# Mutations at the interface between a helical minibinder and a RelE/ParE family toxin

The site on this target posed a problem of mixed chemistry. Aromatic and aliphatic side chains lay among glutamates and arginines, so a binder had to cover nonpolar surface while accommodating the charges beside it. The target was a RelE/ParE family toxin of a type II toxin-antitoxin system from Myxococcota, and its sequence may represent one domain of the protein. All structures and outcomes here were computed, and none was confirmed by experiment.

Target sequence: MFLPAHPEALFELNQAVAWHEHERPGYGALLFAEVERKVAQAARLPRSGAPLPGFEAHHDVRKYVVRRFRYLVITALVDERLRVIAVAHTSREPGYWRDRLI

Starting minibinder, 84 residues: SEEEKKEHKRMTNFYKNALMALGMVENEKEKEEFKKKLEEKAKGNKKLEKVAKAVKKAKDKVEILEILVEAAIKDVDEYDKSQQ

Co-folded model of the target and the binder:
């Protein structure tokens, strides 16, 4: 992973990859690679993601759309370090990962 | 068709194995070995040979990832559309 990730974000990624790979062989690997591509983008260009409103400015919370799959990669500054805080399926309650900022 | 499903499986396996191998690349020597191996595995398939040529020109691991993901997405999109 091109950025440090919250343990819950890694869990979400691993669960999503396993589910898609079971459903269609090769598609879980593609999901993982697409997530890695978004994380690499965030690492190189930290302000390239769409900012999310409703969070404190010092967290600089941003989202990246994972194409073809129904996931978002959420990044934020936590202790002034850029991290992946969620790999969120779009069906989940927006902002459910909020407590990971603390 | 049965032939399309077989080709789809070959393509998804190629990209899966390539992406797994890319994840293990840690230095310039391993990057060059990866490119060489990818070219060998692509032989005999015109689409994959084009991908391997593009990867050969890539300057770093991130660019290789971009090339592989773009090619893989294009392939699965074309296949999924053909199954409609």
């Amino acid at each position: 992973m091109f950025l440090p990730a919250h343990p819950e974000a890694l869990f979400e990624l691993n669960q999503a990859v396993a589910w898609h790979e079971h459903e269609r062989p090769g598609y879980g690997a593609l999901l993982f690679a697409e997530v890695e591509r978004k994380v690499a983008q965030a690492a190189r260009l930290p302000r390239s993601g769409a900012p999310l409103p409703g969070f404190e400015a010092h967290h600089d919370v941003r989202k990246y759309v994972v194409r073809r799959f129904r996931y978002l990669v959420i990044t934020a500054l936590v202790d002034e370090r850029l991290r992946v805080i969620a790999v969120a399926h779009t069906s989940r309650e927006p902002g459910y990962w909020r407590d990971r900022l603390i | 068709s049965e032939e399309e499903k077989k080709e789809h499986k070959r393509m998804t396996n190629f990209y899966k194995n390539a992406l797994m191998a890319l994840g293990m690349v840690e230095n310039e020597k391993e990057k060059e070995e990866f490119k060489k191996k990818l070219e060998e595995k692509a032989k005999g398939n015109k689409k994959l040979e084009k991908v391997a040529k593009a990867v050969k020109k890539a300057k770093d691991k991130v660019e290789i990832l971009e090339i592989l993901v773009e090619a893989a997405i294009k392939d699965v999109d074309e296949y999924d559309k053909s199954q409609q």

The starting binder engaged the site through helices 1 and 4. On helix 1, His8 hydrogen-bonded to target Tyr27, Lys16 paired with target Glu21, and Leu19 lay against target Ala33. Helix 4 presented the nonpolar Val62, Leu65, Val69, Ile73 and Val76, while its acidic Glu66, Glu70, Asp77 and Asp80 formed salt bridges with target arginines. Each step mutated the best design so far, called the working design, and was compared with it.

## The surface from target Val17 to Phe32

In step 1, the binder mutation Lys16→Tyr appeared in the model to boost binding. The lysine had touched target Ala29 and formed a salt bridge with Glu21, whereas the tyrosine packed against Val17, Ala29 and Phe32. Covering this nonpolar patch with a ring was probably worth more than the ion pair. The pose also shifted: binder His8 left its packing on target Tyr27 for Pro25 and hydrogen-bonded to that residue's backbone, binder Thr12 met target Gly26, and binder Leu65 and Glu66 stopped packing on target Arg37. This variant became the working design.

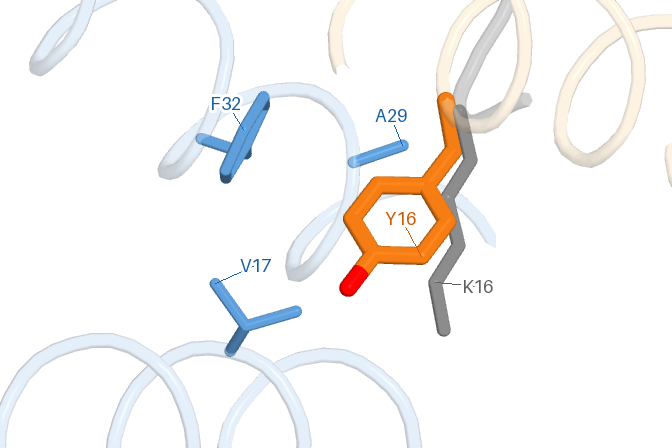
Lys16→Tyr near target Val17, Ala29 and Phe32, with the old binder laid onto the new pose, the old side chain gray, the new one orange and target residues blue. Dashes in these pictures mark polar contacts in a single prediction; only those that persist from model to model count as bonds in the text.

In step 2, the predicted affinity with Val76→Ile on helix 4 trailed that of the working design. Both side chains lay against target Gly26, Tyr27 and Leu30, so the contacts did not explain the loss. Valine was retained.

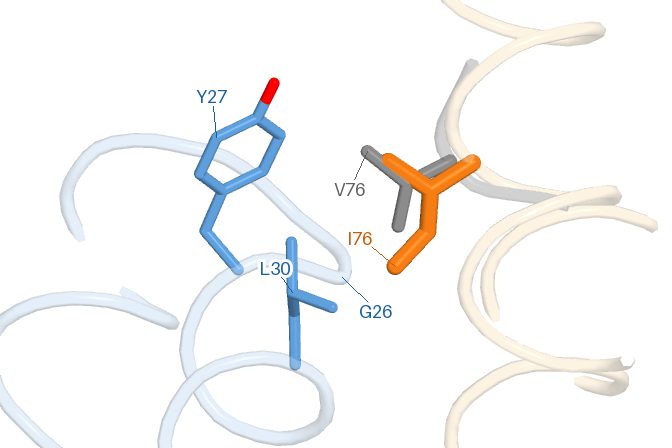
Val76→Ile beside target Gly26, Tyr27 and Leu30.

Step 3 paired Leu22→Lys with Val62→Phe, and the computed comparison came out worse. Binder Lys22 still touched target Phe2, but brought a charge to a formerly nonpolar contact. Binder Phe62 kept the valine's contact with target Arg44 and also reached Phe2 and Ala40, while binder Ile73 lost target Leu30. The wider reach brought no net benefit, though neither mutation could be blamed separately.

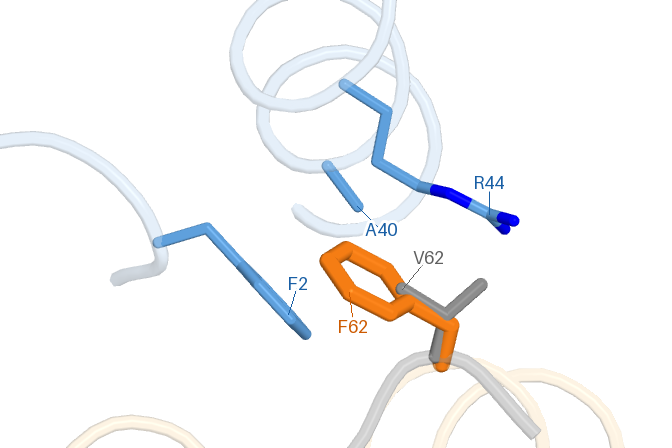
Val62→Phe with target Phe2, Ala40 and Arg44.

In step 4, Tyr16→Phe with Glu70→Ile was predicted to leave a far poorer binder. The phenylalanine preserved the packing on target Val17, Ala29 and Phe32, but the isoleucine gave up a salt bridge to target Arg37 and hardly reached that residue. The lost charge was the likelier cause, although a role for the tyrosine hydroxyl could not be excluded.

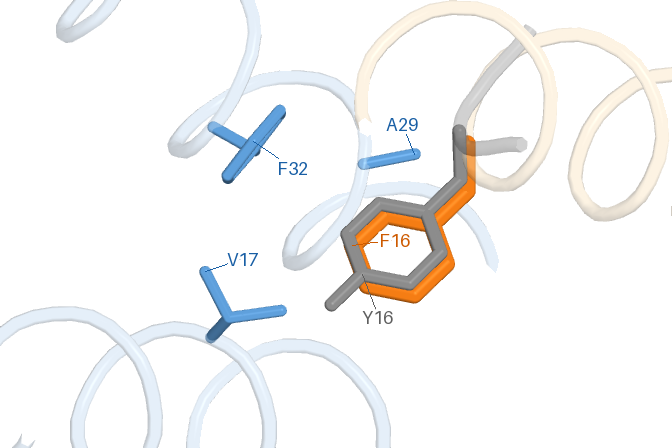
Tyr16→Phe against target Val17, Ala29 and Phe32.

## The region of target Phe2, Glu36 and Arg37

Step 5 introduced Glu70→Phe alone, which appeared to compromise modelled binding severely. The variant could not be placed reliably on the target. An aromatic ring cannot reproduce the glutamate's salt bridge with target Arg37, and its bulk may have added to the difficulty.

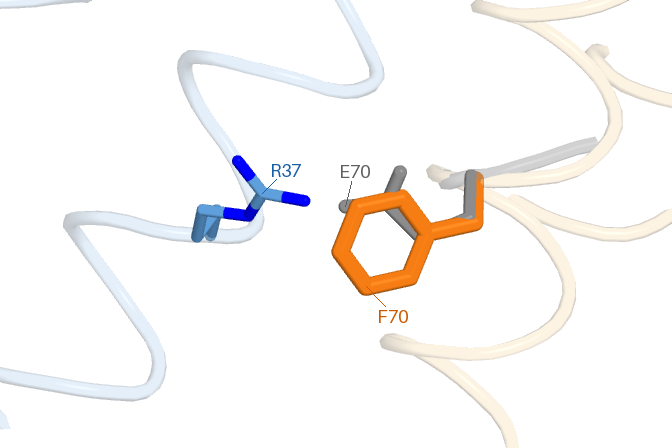
Glu70→Phe near target Arg37, with the variant laid onto the earlier design's pose.

In step 6, the affinity predicted with Leu65→Met fell far below that of the working design. The leucine had packed on target Phe2 and Glu36; the methionine kept Phe2 but exchanged Glu36 for Arg37. Since both side chains are nonpolar, the result suggested that leucine's branched shape mattered, though so modest a change in contacts did not fully account for the drop.

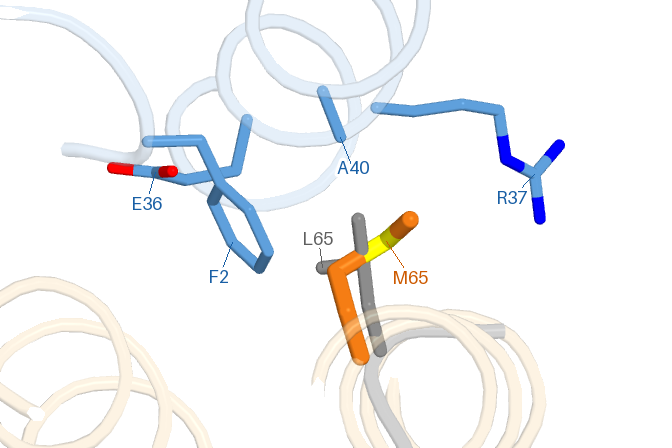
Leu65→Met among target Phe2, Glu36, Arg37 and Ala40.

Step 7 combined Gly23→Tyr and Leu65→Tyr, and the prediction was much worse, with no dependable pose. Binder Gly23 had only grazed target Met1 and Phe2, and binder Leu65 had also rested on Phe2. Large rings at both positions may have crowded this region, but their effects were not separated.

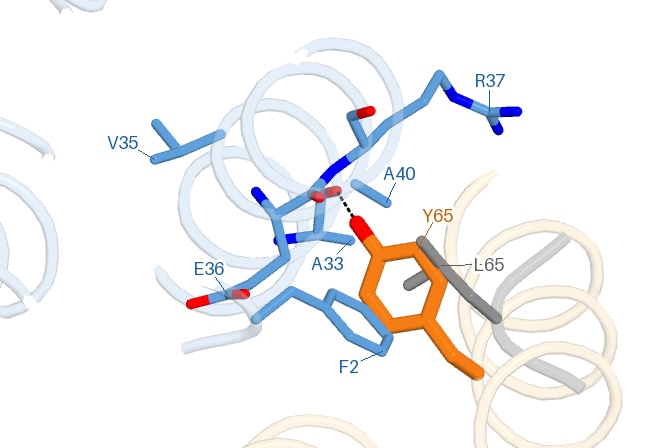
Leu65→Tyr with target Phe2, Ala33, Val35, Glu36, Arg37 and Ala40.

## The target segment from Val17 to Ala29

In step 8, His8→Glu with Tyr16→Arg was expected to give a much weaker binder than the working design. Binder Glu8 lost the packing and backbone hydrogen bond at target Pro25 and only brushed Arg24. Binder Arg16 kept target Ala29 but not Val17 or Phe32, and binder Leu22 came away from target Phe2. Neither new charge found a salt bridge to offset the lost packing.

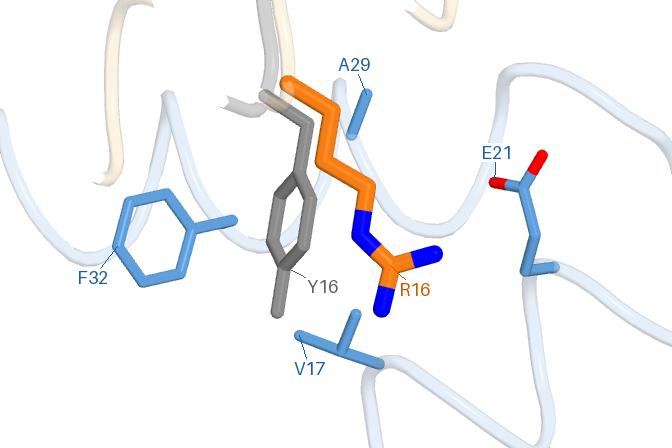
Tyr16→Arg near target Val17, Glu21, Ala29 and Phe32.

In step 9, Tyr16→Ala by itself appeared to weaken predicted binding sharply. The alanine scarcely reached target Gly26 and Ala29, and the pose shifted. Binder His8 returned from target Pro25 to Tyr27 and binder Leu19 lost target Phe32, while binder Val62 and Glu66 gained packing on target Phe2 and Arg37, respectively. This partial reversal of step 1 suggested that the ring both covered the patch and helped set the position of helix 1.

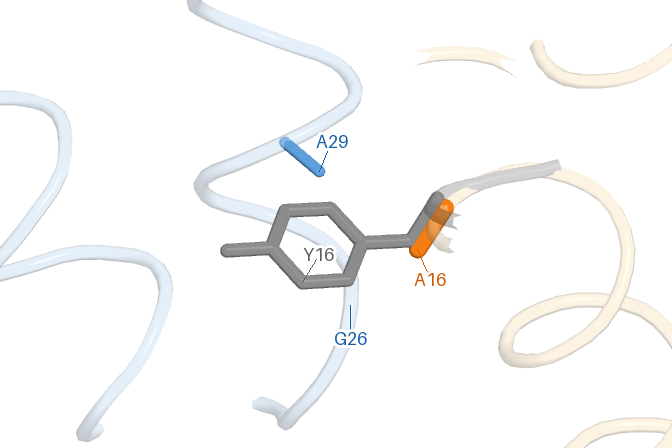
Tyr16→Ala near target Gly26 and Ala29, with the old binder laid onto the new pose.

In step 10, the modelled affinity with Asp80→Glu roughly equalled that of the working design. The longer acid on helix 4 kept the hydrogen bond to target Tyr27, packed against that residue and added a salt bridge to Arg24. These contacts produced no clear gain, perhaps because ordering a more flexible side chain carries a cost. Aspartate was kept.

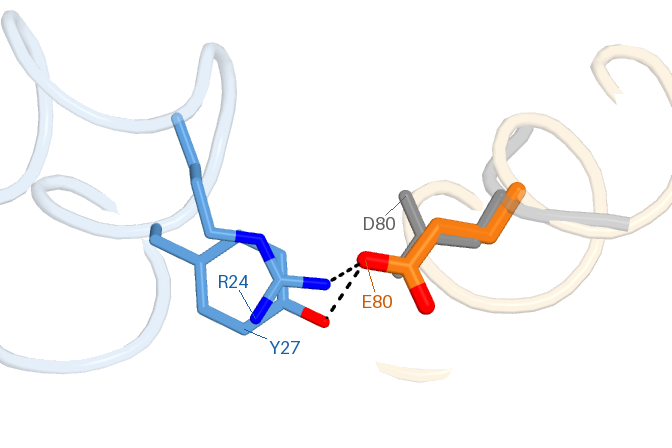
Asp80→Glu beside target Arg24 and Tyr27.

## The target's N-terminus and the adjoining helix

Step 11 made Gly23→Ile, for which the computed outcome was far worse. Where the glycine had skimmed target Met1 and Phe2, the isoleucine pressed on both and on Phe32 and Glu36. The added contact may have reflected crowding, with a branched side chain occupying space needed for the proteins to approach closely.

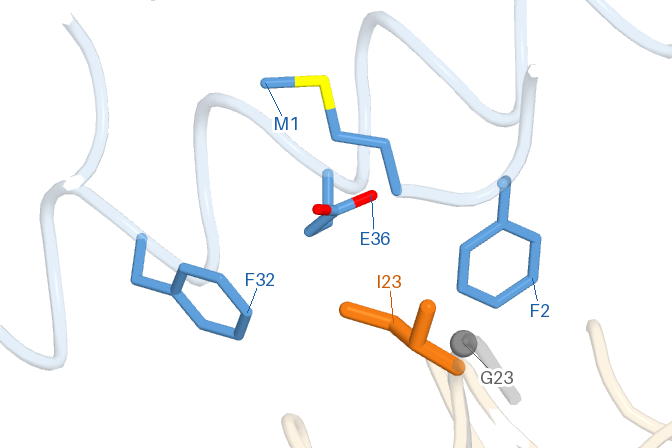
Gly23→Ile among target Met1, Phe2, Phe32 and Glu36.

In step 12, Gly23→Ala with Glu66→Asn was predicted to make a far poorer binder. The alanine packed on target Met1, while the shorter, neutral asparagine lost the salt bridge to target Arg37 and made only marginal contact with it. The added methyl group, the missing charge or both could have been responsible.

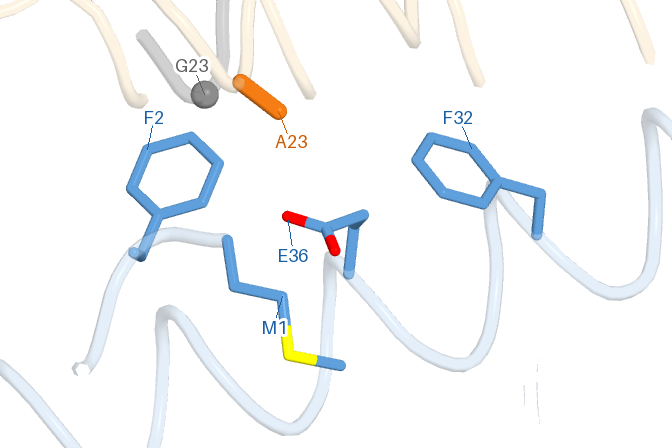
Gly23→Ala with target Met1, Phe2, Phe32 and Glu36.

In step 13, Val62→Ala with Glu70→Thr appeared to reduce binding in the model. The alanine lost the valine's packing on target Arg44 and held no stable contact, and the threonine could not sustain the salt bridge to target Arg37. The decline was smaller than in the other steps that replaced binder Glu70, possibly because a small polar residue was less disruptive there, but the accompanying mutation clouded that comparison.

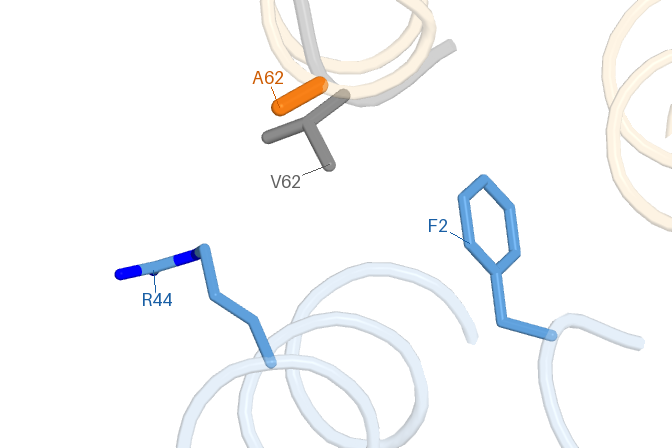
Val62→Ala near target Phe2 and Arg44.

In step 14, the expected affinity with Leu65→Glu lay far behind that of the working design, and no reliable complex was obtained. The mutation put a carboxylate where leucine had packed against target Phe2 and the acidic Glu36. Both the loss of nonpolar contact and charge repulsion were plausible causes.

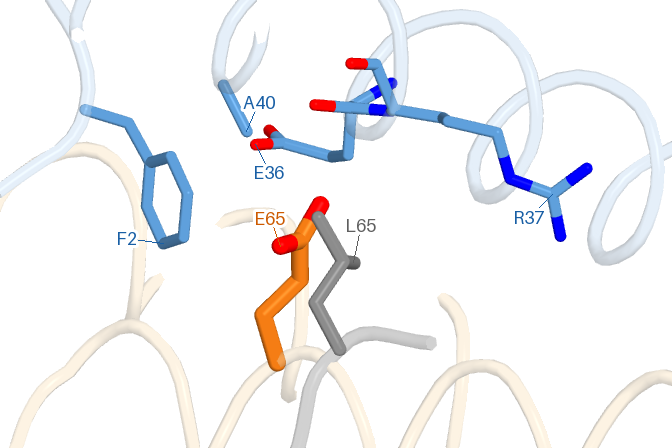
Leu65→Glu with target Phe2, Glu36, Arg37 and Ala40.

Step 15 substituted the neutral amide, Leu65→Gln, and the prediction was again far worse, with the pose left uncertain. Repulsion from target Glu36 therefore could not be the whole explanation at this position. Together with the methionine result, this pointed to a need for both the nonpolar character and the shape of leucine beside target Phe2.

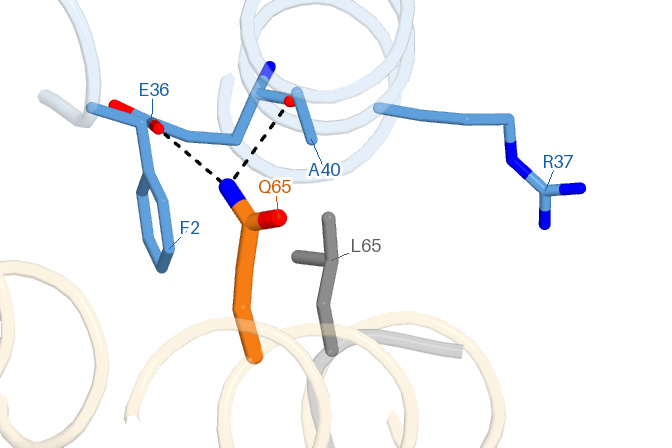
Leu65→Gln with target Phe2, Glu36, Arg37 and Ala40.

## The loop at target Pro25 and Gly26

In step 16, Thr12→Leu with Leu22→Trp was predicted to leave a much poorer binder, for which no trustworthy pose emerged. Binder Thr12 had rested on target Gly26, and binder Leu22 on target Phe2. Both replacements were larger and may have held helix 1 away from the surface, but the step did not show which mattered.

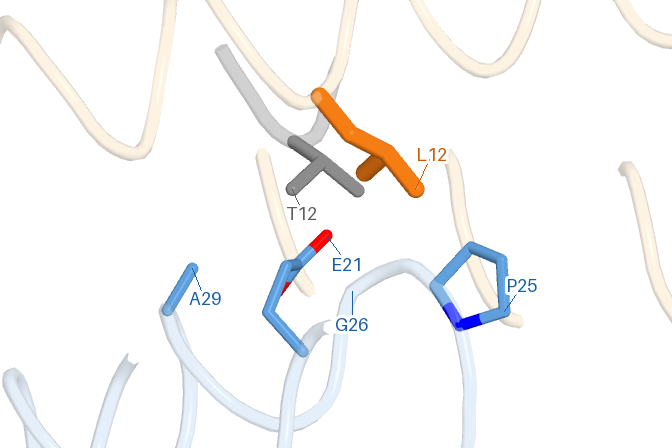
Thr12→Leu near target Glu21, Pro25, Gly26 and Ala29.

In step 17, His8→Leu with Val76→Ile appeared in the prediction to strengthen binding. The leucine gave up the backbone hydrogen bond to target Pro25 but still packed on that residue, and binder Lys5 and Lys9 now joined it there. Binder Ile76 kept target Gly26, Tyr27 and Leu30, while binder Ile73 lost Leu30. Because Val76→Ile alone had been unfavorable in step 2, the gain probably came from Leu8, alone or in concert with Ile76; an aliphatic side chain may suit the nonpolar proline ring. Both mutations entered the working design.

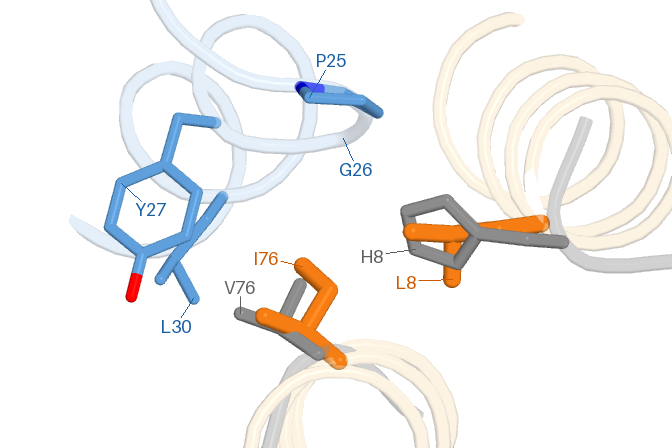
Val76→Ile and His8→Leu with target Pro25, Gly26, Tyr27 and Leu30.

In step 18, the computed affinity with Lys9→Met and Leu19→Lys fell far short of that of the working design, and the binder had no credible placement. Binder Lys9 had packed on target Pro25, and binder Leu19 on target Phe32 and Ala33. Forcing a charge onto the latter nonpolar surface was the more obvious liability, although the methionine was not tested separately.

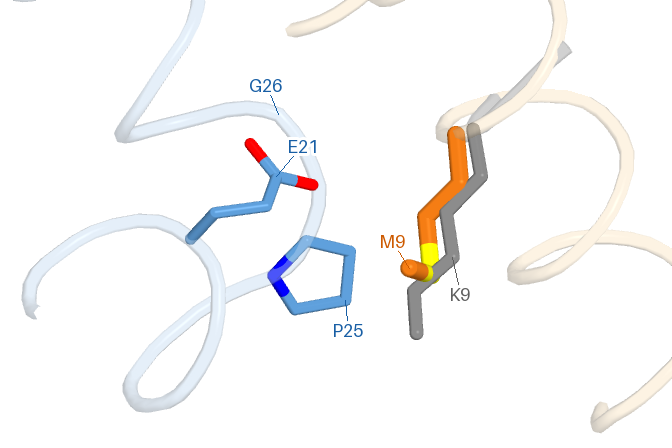
Lys9→Met near target Glu21, Pro25 and Gly26, with the variant laid onto the earlier design's pose.

## The helical face at target Phe32, Ala33 and Arg37

Step 19 combined Met20→Gln with Val69→Thr, and the modelled comparison came out better. Binder Gln20 still packed on target Phe32, binder Thr69 still lay against target Ala33 and Arg37, and binder Ile73 regained target Leu30. Each mutation added polarity with little change in size, which may suit positions near charged surface. No new hydrogen bond to the target explained the gain, however, and neither mutation could be credited alone. Both were carried forward.

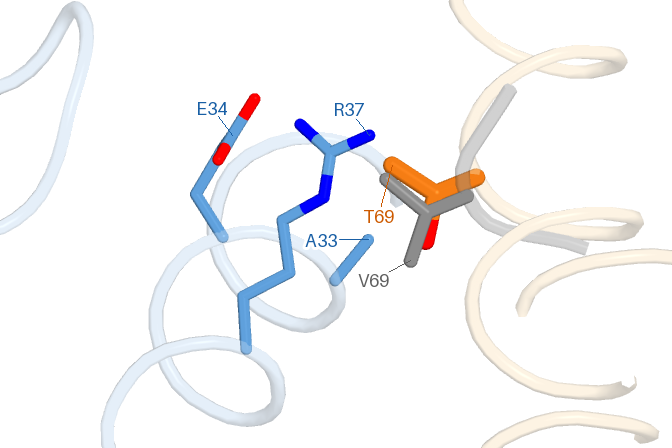
Val69→Thr beside target Ala33, Glu34 and Arg37.

## The resulting interface

The design from step 19 was the best overall. It carried His8→Leu, Lys16→Tyr, Met20→Gln, Val69→Thr and Val76→Ile, was predicted to bind far better than the starting design, and had a confidently modelled interface.

Final sequence: SEEEKKELKRMTNFYYNALQALGMVENEKEKEEFKKKLEEKAKGNKKLEKVAKAVKKAKDKVEILEILTEAAIKDIDEYDKSQQ

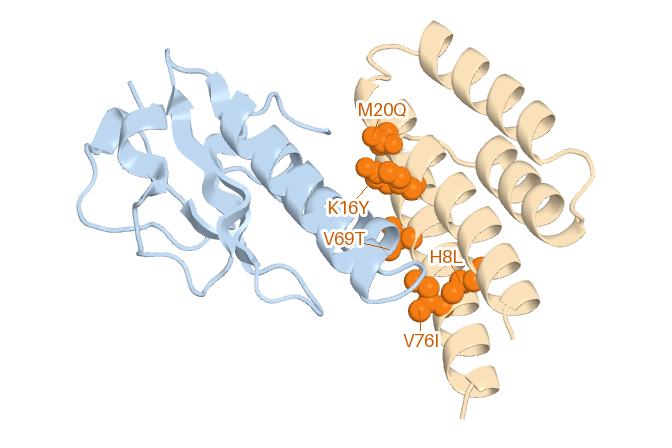
The whole final complex, with the target pale blue, the binder pale orange and side chains that differ from the start as orange spheres.

The predictions favored nonpolar packing at specific points, supported by acidic residues facing a target arginine. On the binder, they favored an aromatic ring at position 16, with tyrosine the best supported, over target Val17, Ala29 and Phe32, and leucine at position 65 against target Phe2 and Glu36. Glutamates at positions 66 and 70 paired with target Arg37, and every variant lacking either fared worse, although only Glu70 was changed alone. Position 23 was best left as glycine, and position 80 accepted either acid near target Arg24 and Tyr27.

Evidence from paired mutations was less direct. It favored binder Leu8 on target Pro25, Leu19 on target Phe32 and Ala33, and Leu22 on target Phe2. Gln20 and Thr69 were favored as a pair, and Ile76 only alongside Leu8.

The predictions argued against added bulk at binder position 23, small or charged residues at 16, polar or differently shaped residues at 65, and loss of the acids facing target Arg37. Additional contacts did not in themselves raise predicted affinity, and the favored side chains were those that appeared to match the local surface in size, shape and charge.